Scientist: The target is a GntR family transcriptional regulator from Pseudomonadota.

Target sequence: MDASLLSIQPTSAVPIYRQIVDQLRRLASAGQLPAGQTLPSVREVAAFHAINPMTVSKAYSLLEAEGVLVRQRGKGMAVAAQDRSARSPASRLALLEPALQTVAHHARQLELPDEAVLARLRSLLNQESQA

Starting minibinder sequence: PSLYGQAAILMSLFLYPGDEAAFEELRKVVDRLAEGAGEMGRELKKMVKLMAGEPEDPNVDEEDYLNAFPRALAMLARLQQYVRENDQ

Predicted complex (target, then binder):
């Protein structure tokens, strides 16, 4: 499997990492990437498409947390067998854990009430204008 | 804002929404850090070189690239804490 399996449009309104995630998810769900199939390395994909390796790493991390991809020791990333337990929101939340710990720490140091912090975060997530 | 404060803002813009222009600005800010910038500065420079695909350590491998995004998120959290403690 080489990096040409992805079709990346740098001028699209869709962020590049999202394009990678969506394409790989679609190929896997359509059976075009069999379980155990090794993906091209982060470095190979980044070099082939002339994109930032962090963007590829982000896409692979999201798909791993979603349960679409799994790590193989010493071999990189591969297509996972379908396993509902690996698709939990908790796995994706683990990617946010360092940021969440920092927010909680700062809120404690600023002596902010828990509810004020939670309400603000809810507002940012929903992007609702509530006067 | 300090160079570390600017780096934290630019890193968050790159990691969360994916602002590629923010990454190019982050590289410029990190290049301005003094050679003896302490542990946070050295770690930040190392992370940014990995993010650009230009690591200084020849032993960097695919596992390091696979871990790059989660490690960058952890670095951002530490950088934000560092800024809070030192920009006063």
């Amino acid at each position: 499997m080489d990096a040409s399996l992805l079709s990346i449009q740098p001028t699209s309104a869709v962020p590049i990492y999202r394009q990678i995630v969506d394409q790989l998810r679609r190929l896997a769900s359509a059976g075009q990437l069999p379980a155990g199939q090794t993906l091209p390395s982060v470095r190979e994909v980044a070099a082939f498409h002339a994109i930032n390796p962090m963007t590829v790493s982000k896409a692979y991390s999201l798909l791993e947390a979603e349960g679409v991809l799994v790590r193989q020791r010493g071999k990189g990333m591969a297509v996972a067998a379908q396993d509902r337990s690996a698709r939990s929101p908790a796995s994706r939340l683990a990617l946010l854990e360092p940021a969440l710990q920092t927010v909680a720490h700062h809120a404690r140091q600023l002596e902010l009430p828990d509810e004020a912090v939670l309400a603000r975060l809810r507002s940012l997530l929903n992007q609702e204008s509530q006067a | 804002p300090s160079l570390y404060g600017q780096a934290a803002i630019l890193m968050s813009l790159f990691l969360y929404p994916g602002d590629e222009a923010a990454f190019e600005e982050l590289r410029k800010v990190v290049d301005r850090l003094a050679e003896g910038a302490g542990e946070m500065g050295r770690e930040l420079k190392k992370m940014v070189k990995l993010m650009a695909g230009e690591p200084e350590d020849p032993n960097v491998d695919e596992e390091d690239y696979l871990n790059a995004f989660p490690r960058a998120l952890a670095m951002l959290a530490r950088l934000q804490q560092y800024v809070r403690e030192n920009d006063q």

All structures and binding outcomes here are computed predictions, not measurements.

What happens with phenylalanine in place of the binder's Ala52, glutamine for Glu62, glutamate for Leu73 and lysine for Arg84?

Colleague: Ala52, in helix 3, grazes target Pro53. In helix 4, Glu62 meets target Ser41 and Val42, Leu73 meets Leu95, and Arg84 meets His105. The variant comes out behind in the prediction. Gln62 keeps a hydrogen bond to Val42's backbone but loses the packing there, and positions 73 and 84 disengage. Any of these losses could contribute.

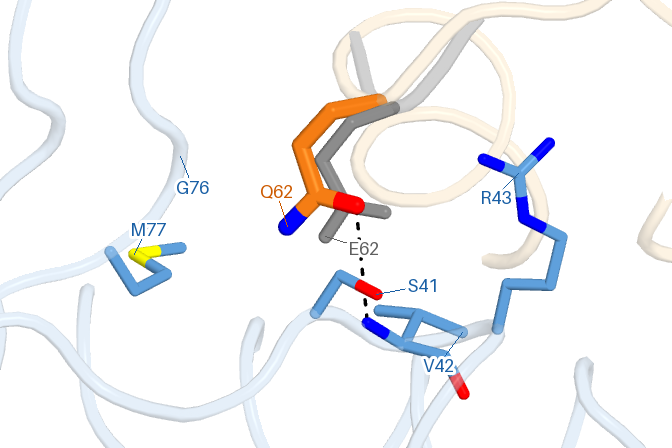
Glutamine in place of Glu62 near target Ser41 and Val42, with old side chains gray, new ones orange and target residues blue. In every panel, a dashed line is a polar contact in that particular model; the text follows the consensus of the predictions, so the two can differ.

Scientist: And tyrosine in place of Asp61, with glutamate for Phe69?

Colleague: Asp61, in a loop, brushes target Arg43. Phe69, in helix 4, lies against target Met54, Ser57 and Lys58. This ranks far worse. Tyr61 finds no lasting partner, and Glu69 loses Ser57. A carboxylate probably suits this largely nonpolar patch poorly.

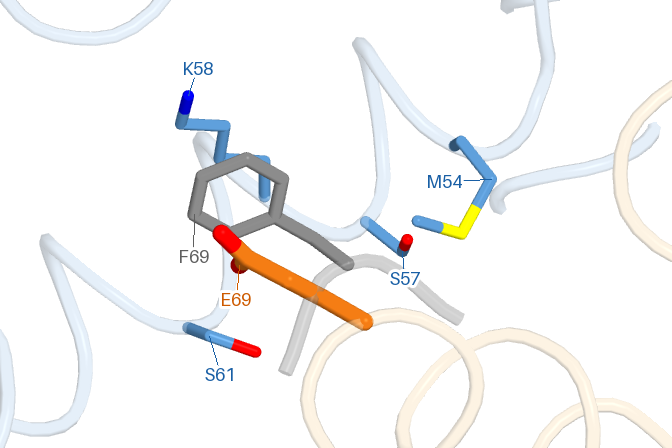
Glutamate in place of Phe69, with target Met54, Ser57 and Lys58.

Scientist: What about valine in place of Phe69, glutamine for Glu20, lysine for Leu73 and leucine for Ala77?

Colleague: Besides the contacts of Phe69 and Leu73, this involves helix 2's Glu20, hydrogen-bonded to target Thr55, and helix 4's Ala77, against target Pro98. It falls far behind in the prediction. The binder shifts, Gln20 and Lys73 lose their partners, and Leu77 meets target His105. Val69 only skims its patch, perhaps being too short.

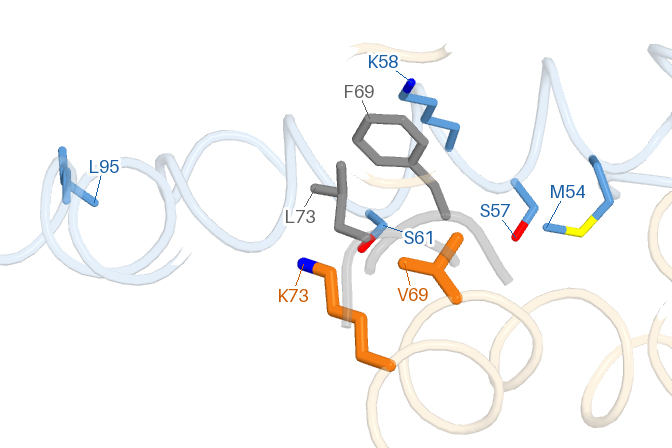
Valine in place of Phe69 and lysine in place of Leu73, with target Met54, Lys58 and Leu95.

Scientist: Leucine in place of Glu63, and glutamine for Phe69?

Colleague: Glu63, in helix 4, forms a salt bridge with target Arg71, while Phe69 covers target Met54. The pair is predicted to be severely damaging. No reliable binding arrangement emerges, possibly because the charge pair and the ring disappear together.

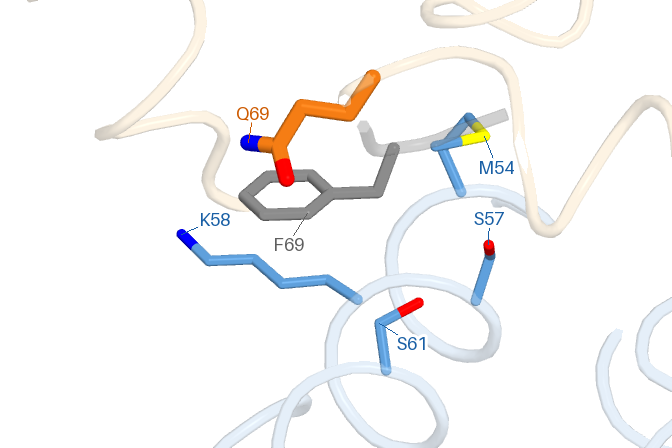
Glutamine in place of Phe69, with target Met54, Ser57 and Lys58.

Scientist: Phenylalanine in place of Tyr16, and tyrosine for Phe69?

Colleague: Tyr16, in helix 1, touches target Ala99 and bonds through its backbone to Lys58, which Phe69 also contacts. This comes out ahead in the prediction and becomes the parent sequence. Phe16 keeps that bond and now touches target Thr102, while Tyr69 preserves the old ring's contacts. Both positions stay aromatic, but the source of the gain is unclear.

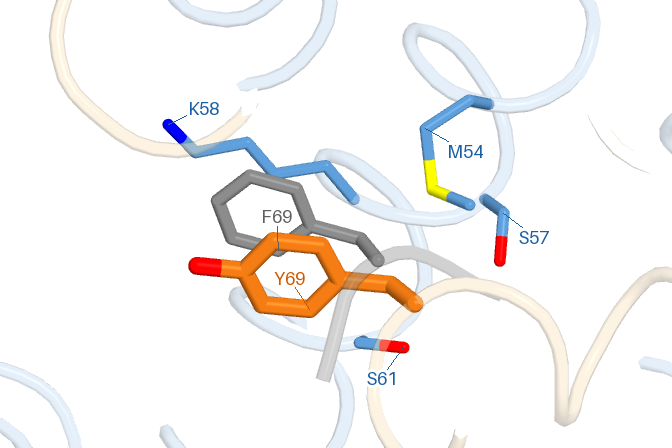
Tyrosine in place of Phe69, with target Met54, Ser57 and Lys58.

Scientist: How does serine in place of Tyr65 fare, with tyrosine for Leu66?

Colleague: Both are in helix 4. Tyr65 rests on target Val42, Arg43 and Pro53. Leu66 fits against target Gly76 and Met77, its backbone bonding to Ser57 and Arg71. The variant ranks much worse. Ser65 hydrogen-bonds to Arg43 but loses Pro53, and Tyr66 spreads onto target Tyr60 but loses the Arg71 bond. The new contacts apparently cannot replace the original fit.

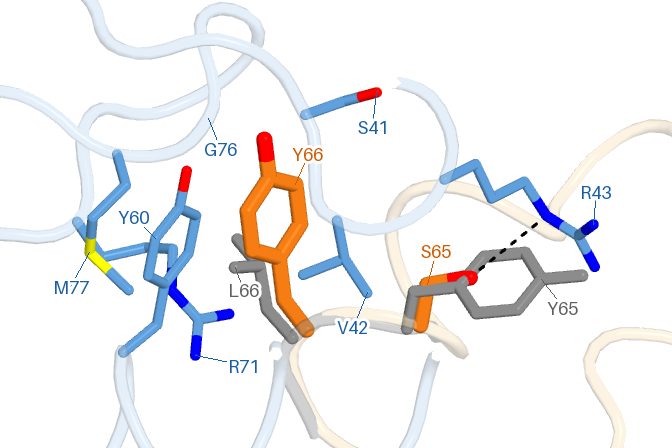
Tyrosine in place of Leu66 and serine in place of Tyr65, with target Val42, Arg43 and Met77.

Scientist: Asparagine in place of Ala72, and alanine for Leu76?

Colleague: In helix 4, Ala72 lightly touches target Met54, and Leu76 has no regular partner. These changes are predicted to be damaging. The contacts stay much the same and don't explain it.

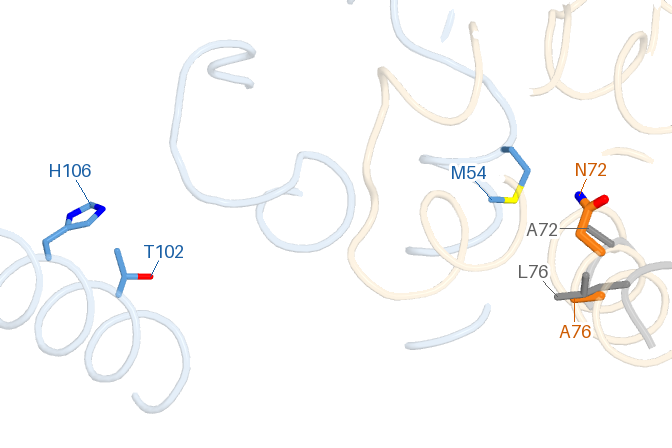
Asparagine in place of Ala72 and alanine in place of Leu76, with target Met54, Thr102 and His106.

Scientist: Glutamine in place of Leu15, and methionine for Phe23?

Colleague: Leu15, in helix 1, leans on target Met54 and bonds through its backbone to Lys58. Phe23, in helix 2, grazes target Asn52. The prediction puts this far behind. The binder moves, Met23 disengages, and positions 15 and 16 lose their bonds to Lys58. Leucine may help hold that backbone in position.

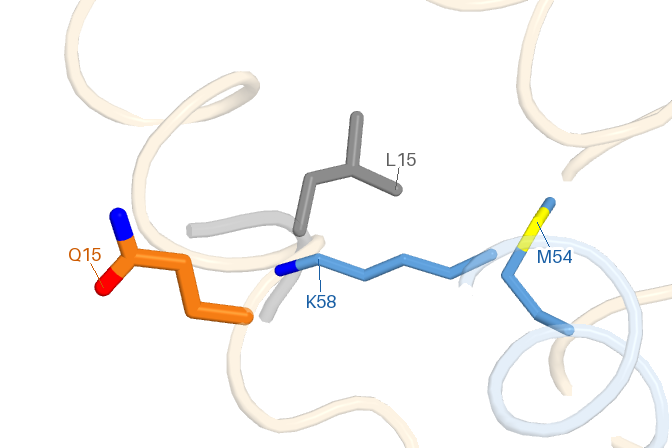
Glutamine in place of Leu15, with target Met54 and Lys58.

Scientist: Leucine in place of Phe14, and glycine for Leu66?

Colleague: Phe14, in helix 1, covers target Asn52 and Met54; Leu66 sits against target Gly76 and Met77. This ranks far worse, with the binder displaced. Leu14 loses contact, and Gly66 keeps only backbone bonds. Shrinking both side chains probably removes useful packing, and glycine can weaken a helix.

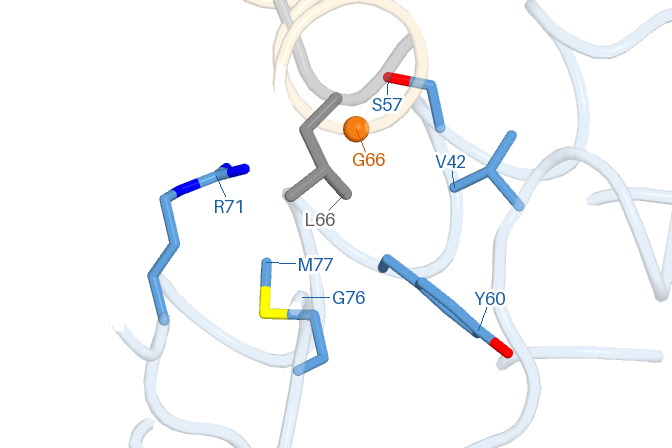
Glycine in place of Leu66, with target Arg71, Gly76 and Met77.

Scientist: Phenylalanine in place of Tyr65, and glutamate for Pro70?

Colleague: Tyr65 contacts target Val42, Arg43 and Pro53, and Pro70, in the same helix, skims target Ser61. The predicted damage is large. The binder shifts, Phe65 loses Pro53, and Glu70 reaches target Leu95 but lies near target Glu64. Charge repulsion could matter as much as the missing hydroxyl.

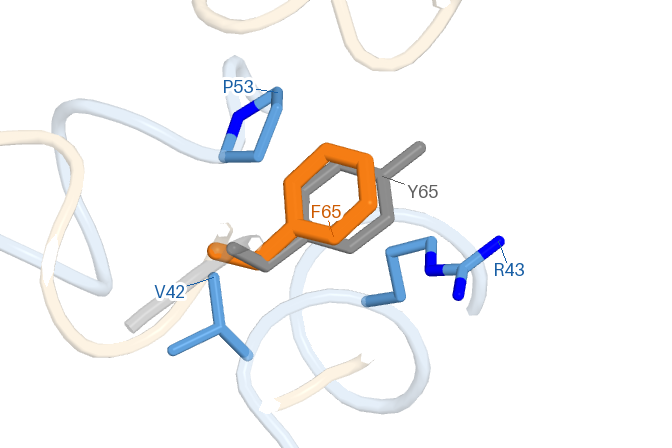
Phenylalanine in place of Tyr65, with target Val42, Arg43 and Pro53.

Scientist: Within helix 4, what about aspartate in place of Glu63, phenylalanine for Leu66, alanine for Asn67 and glycine for Ala77?

Colleague: Glu63, Asn67 and Leu66's backbone all bond to target Arg71, while Ala77 now has no stable contact. The variant comes out behind in the prediction. Asp63 bonds to target Gly74's backbone and Phe66 touches more surface, but all those Arg71 bonds vanish, a plausible cause.

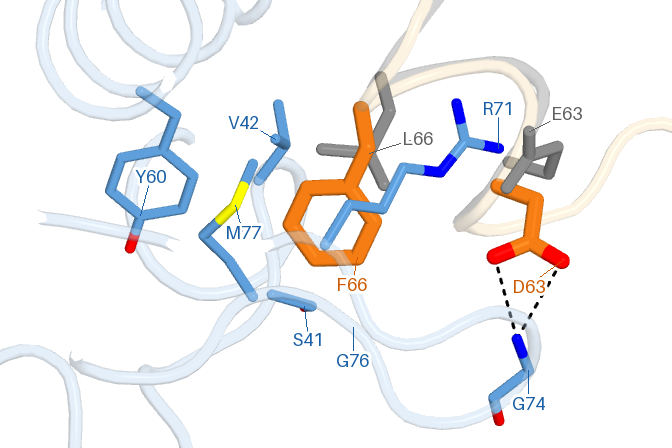
Phenylalanine in place of Leu66 and aspartate in place of Glu63, with target Tyr60, Arg71 and Gly74.

Scientist: Glutamate in place of Pro17, phenylalanine for Leu50, phenylalanine for Tyr69 and arginine for Ala74?

Colleague: Only Tyr69 consistently touches the target, at Met54, Ser57 and Lys58; the others sit in helices 1, 3 and 4. This ranks better and becomes the parent sequence. The restored Phe69 reaches target Ser61, and Glu17 grazes target Pro15. Phe50 and Arg74 stay clear, so they might act through the binder's fold. No single change can take the credit.

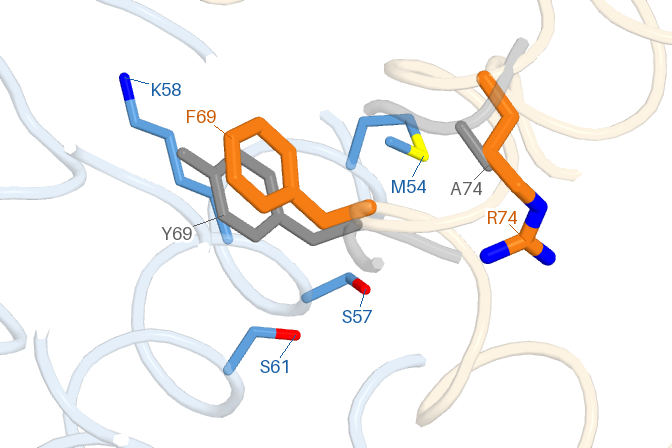
Phenylalanine in place of Tyr69 and arginine in place of Ala74, with target Met54, Lys58 and Ser61.

Scientist: Methionine in place of Gly18, and leucine for Gln80?

Colleague: Gly18, in a loop, brushes target Tyr17, and Gln80, in helix 4, brushes target His105. The changes are predicted to be tolerated, ranking about level, so the parent sequence stays. Met18 nestles against target Tyr17, Met54, Thr55 and Lys58, but binder Glu20 loses its Thr55 bond. Gain and loss may cancel.

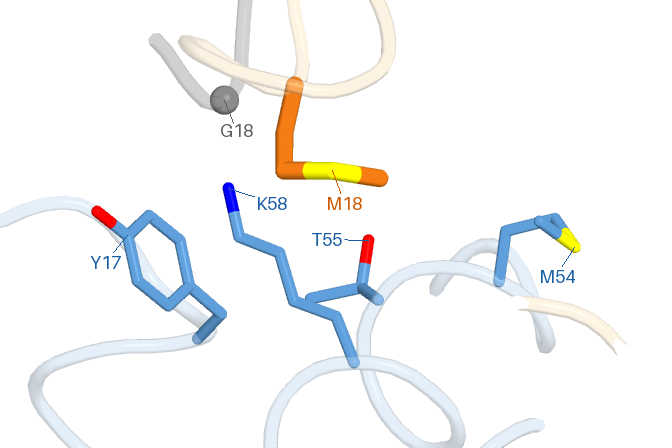
Methionine in place of Gly18, with target Tyr17, Met54, Thr55 and Lys58.

Scientist: Valine in place of Glu20, and phenylalanine for Leu73?

Colleague: Glu20 hydrogen-bonds to target Thr55, while Leu73 no longer has a steady partner. This lands far behind in the prediction. Neither new residue engages the target. Valine's side chain cannot hydrogen-bond, which may account for the drop.

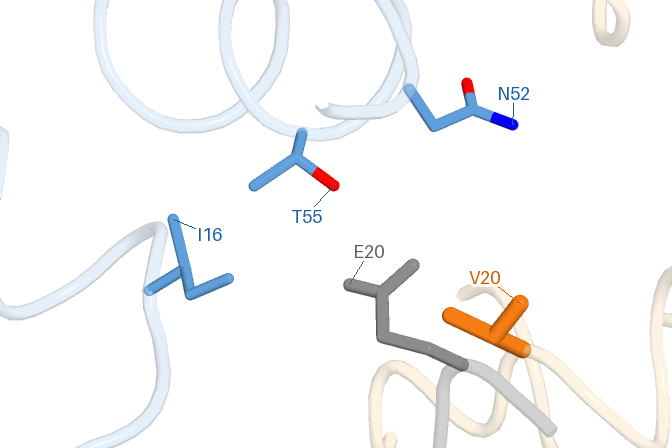
Valine in place of Glu20, with target Ile16, Asn52 and Thr55.

Scientist: Serine in place of Glu17, and aspartate for Leu66?

Colleague: Glu17 just reaches target Pro15, and Leu66 lies against target Gly76 and Met77. The variant ranks much worse. Ser17 loses contact, and Asp66 keeps Met77 and the backbone bond to target Arg71 but loses Gly76. A short, charged group probably fills leucine's space badly.

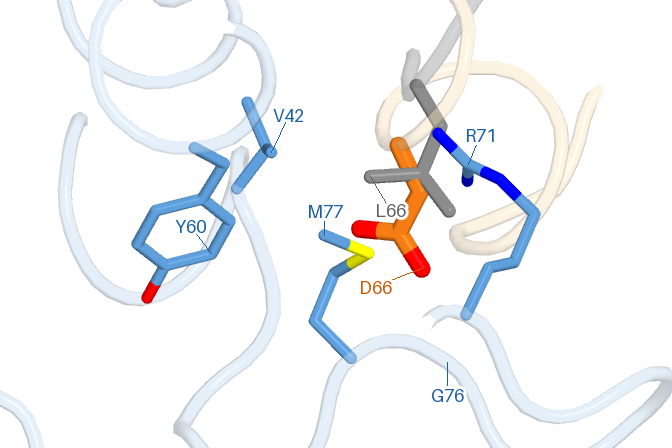
Aspartate in place of Leu66, with target Arg71, Gly76 and Met77.

Scientist: Glutamine in place of Glu20, and phenylalanine for Leu66?

Colleague: Glu20 bonds to target Thr55, and Leu66's backbone to target Arg71. Together the changes are predicted to be strongly damaging. Both bonds go and the binder shifts, although Phe66 adds contacts with target Val42, Ser57 and Tyr60. The ring may be too bulky for the original placement.

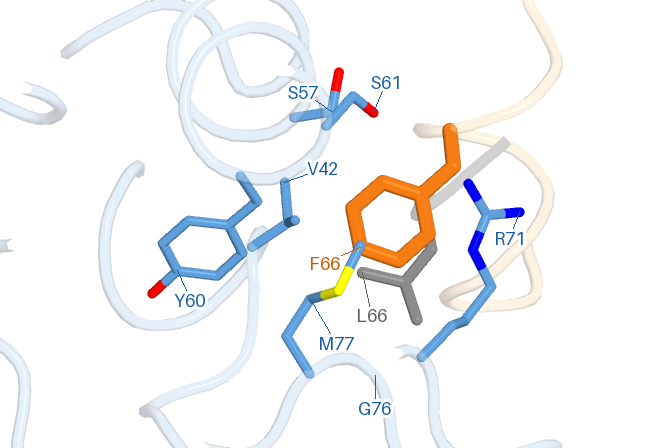
Phenylalanine in place of Leu66, with target Val42, Ser57, Tyr60 and Arg71.

Scientist: Glutamate in place of Ile9, and asparagine for Asp19?

Colleague: Neither Ile9, in helix 1, nor Asp19, in a loop, has a lasting target contact. The variant comes out ahead in the prediction and becomes the parent sequence. The new residues also stay off the target, so contacts leave the gain unexplained.

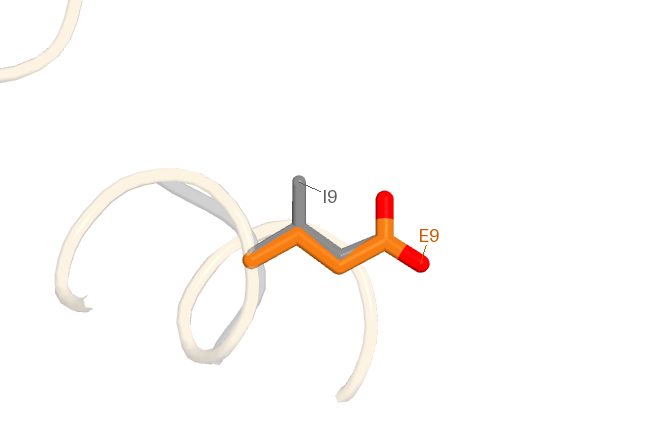
Glutamate in place of Ile9, with no target residue close enough to draw.

Scientist: Asparagine in place of Glu20, and aspartate for Val60?

Colleague: Glu20 now touches target Ile16 as well as bonding to Thr55. Val60, in a loop, bonds through its backbone to target Arg43. This ranks far worse. Asp60 keeps its bond, but Asn20 loses both partners. Since glutamine also failed to hold Thr55, charge may matter alongside reach.

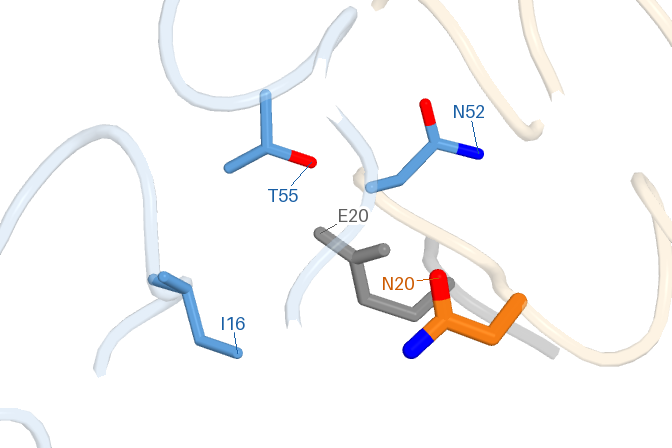
Asparagine in place of Glu20, with target Ile16, Asn52 and Thr55.

Scientist: Which design is best overall?

Colleague: The parent sequence carrying Glu9, Phe16, Glu17, Asn19, Phe50 and Arg74. It ranks far better than the start, with a confidently predicted interface.

Final sequence: PSLYGQAAELMSLFLFEGNEAAFEELRKVVDRLAEGAGEMGRELKKMVKFMAGEPEDPNVDEEDYLNAFPRALRMLARLQQYVRENDQ

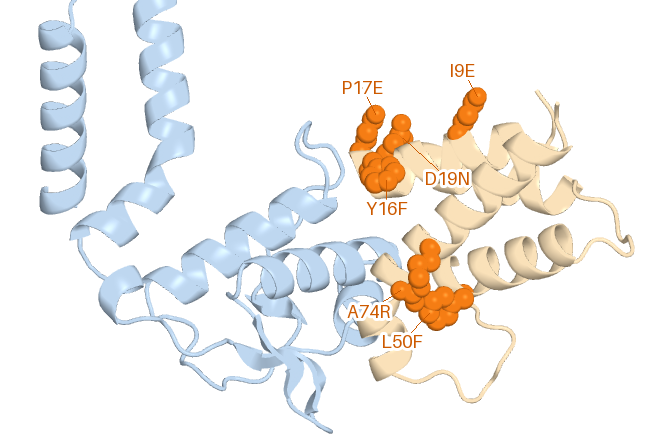
The final complex, with the target pale blue, the binder pale orange and side chains that differ from the start as orange spheres.

Scientist: What does this target want from a binder?

Colleague: The predictions favor nonpolar cover for target Met54, from binder Phe14, Met51, Ala68 and an aromatic ring at 69. They favor Tyr65 against target Val42, Arg43 and Pro53, and leucine at 66 against Gly76 and Met77. Around these, binder Glu20 bonds to target Thr55, Glu63 and Asn67 hold target Arg71, and the backbone of Leu15 and Phe16 holds target Lys58.

They disfavor small or nonaromatic polar residues at 69, rings, glycine or aspartate at 66, replacing Glu20, and possibly an acid at 70. Extra contacts seem not to pay when existing hydrogen bonds are lost. Because every variant combines changes, each of these preferences remains an inference.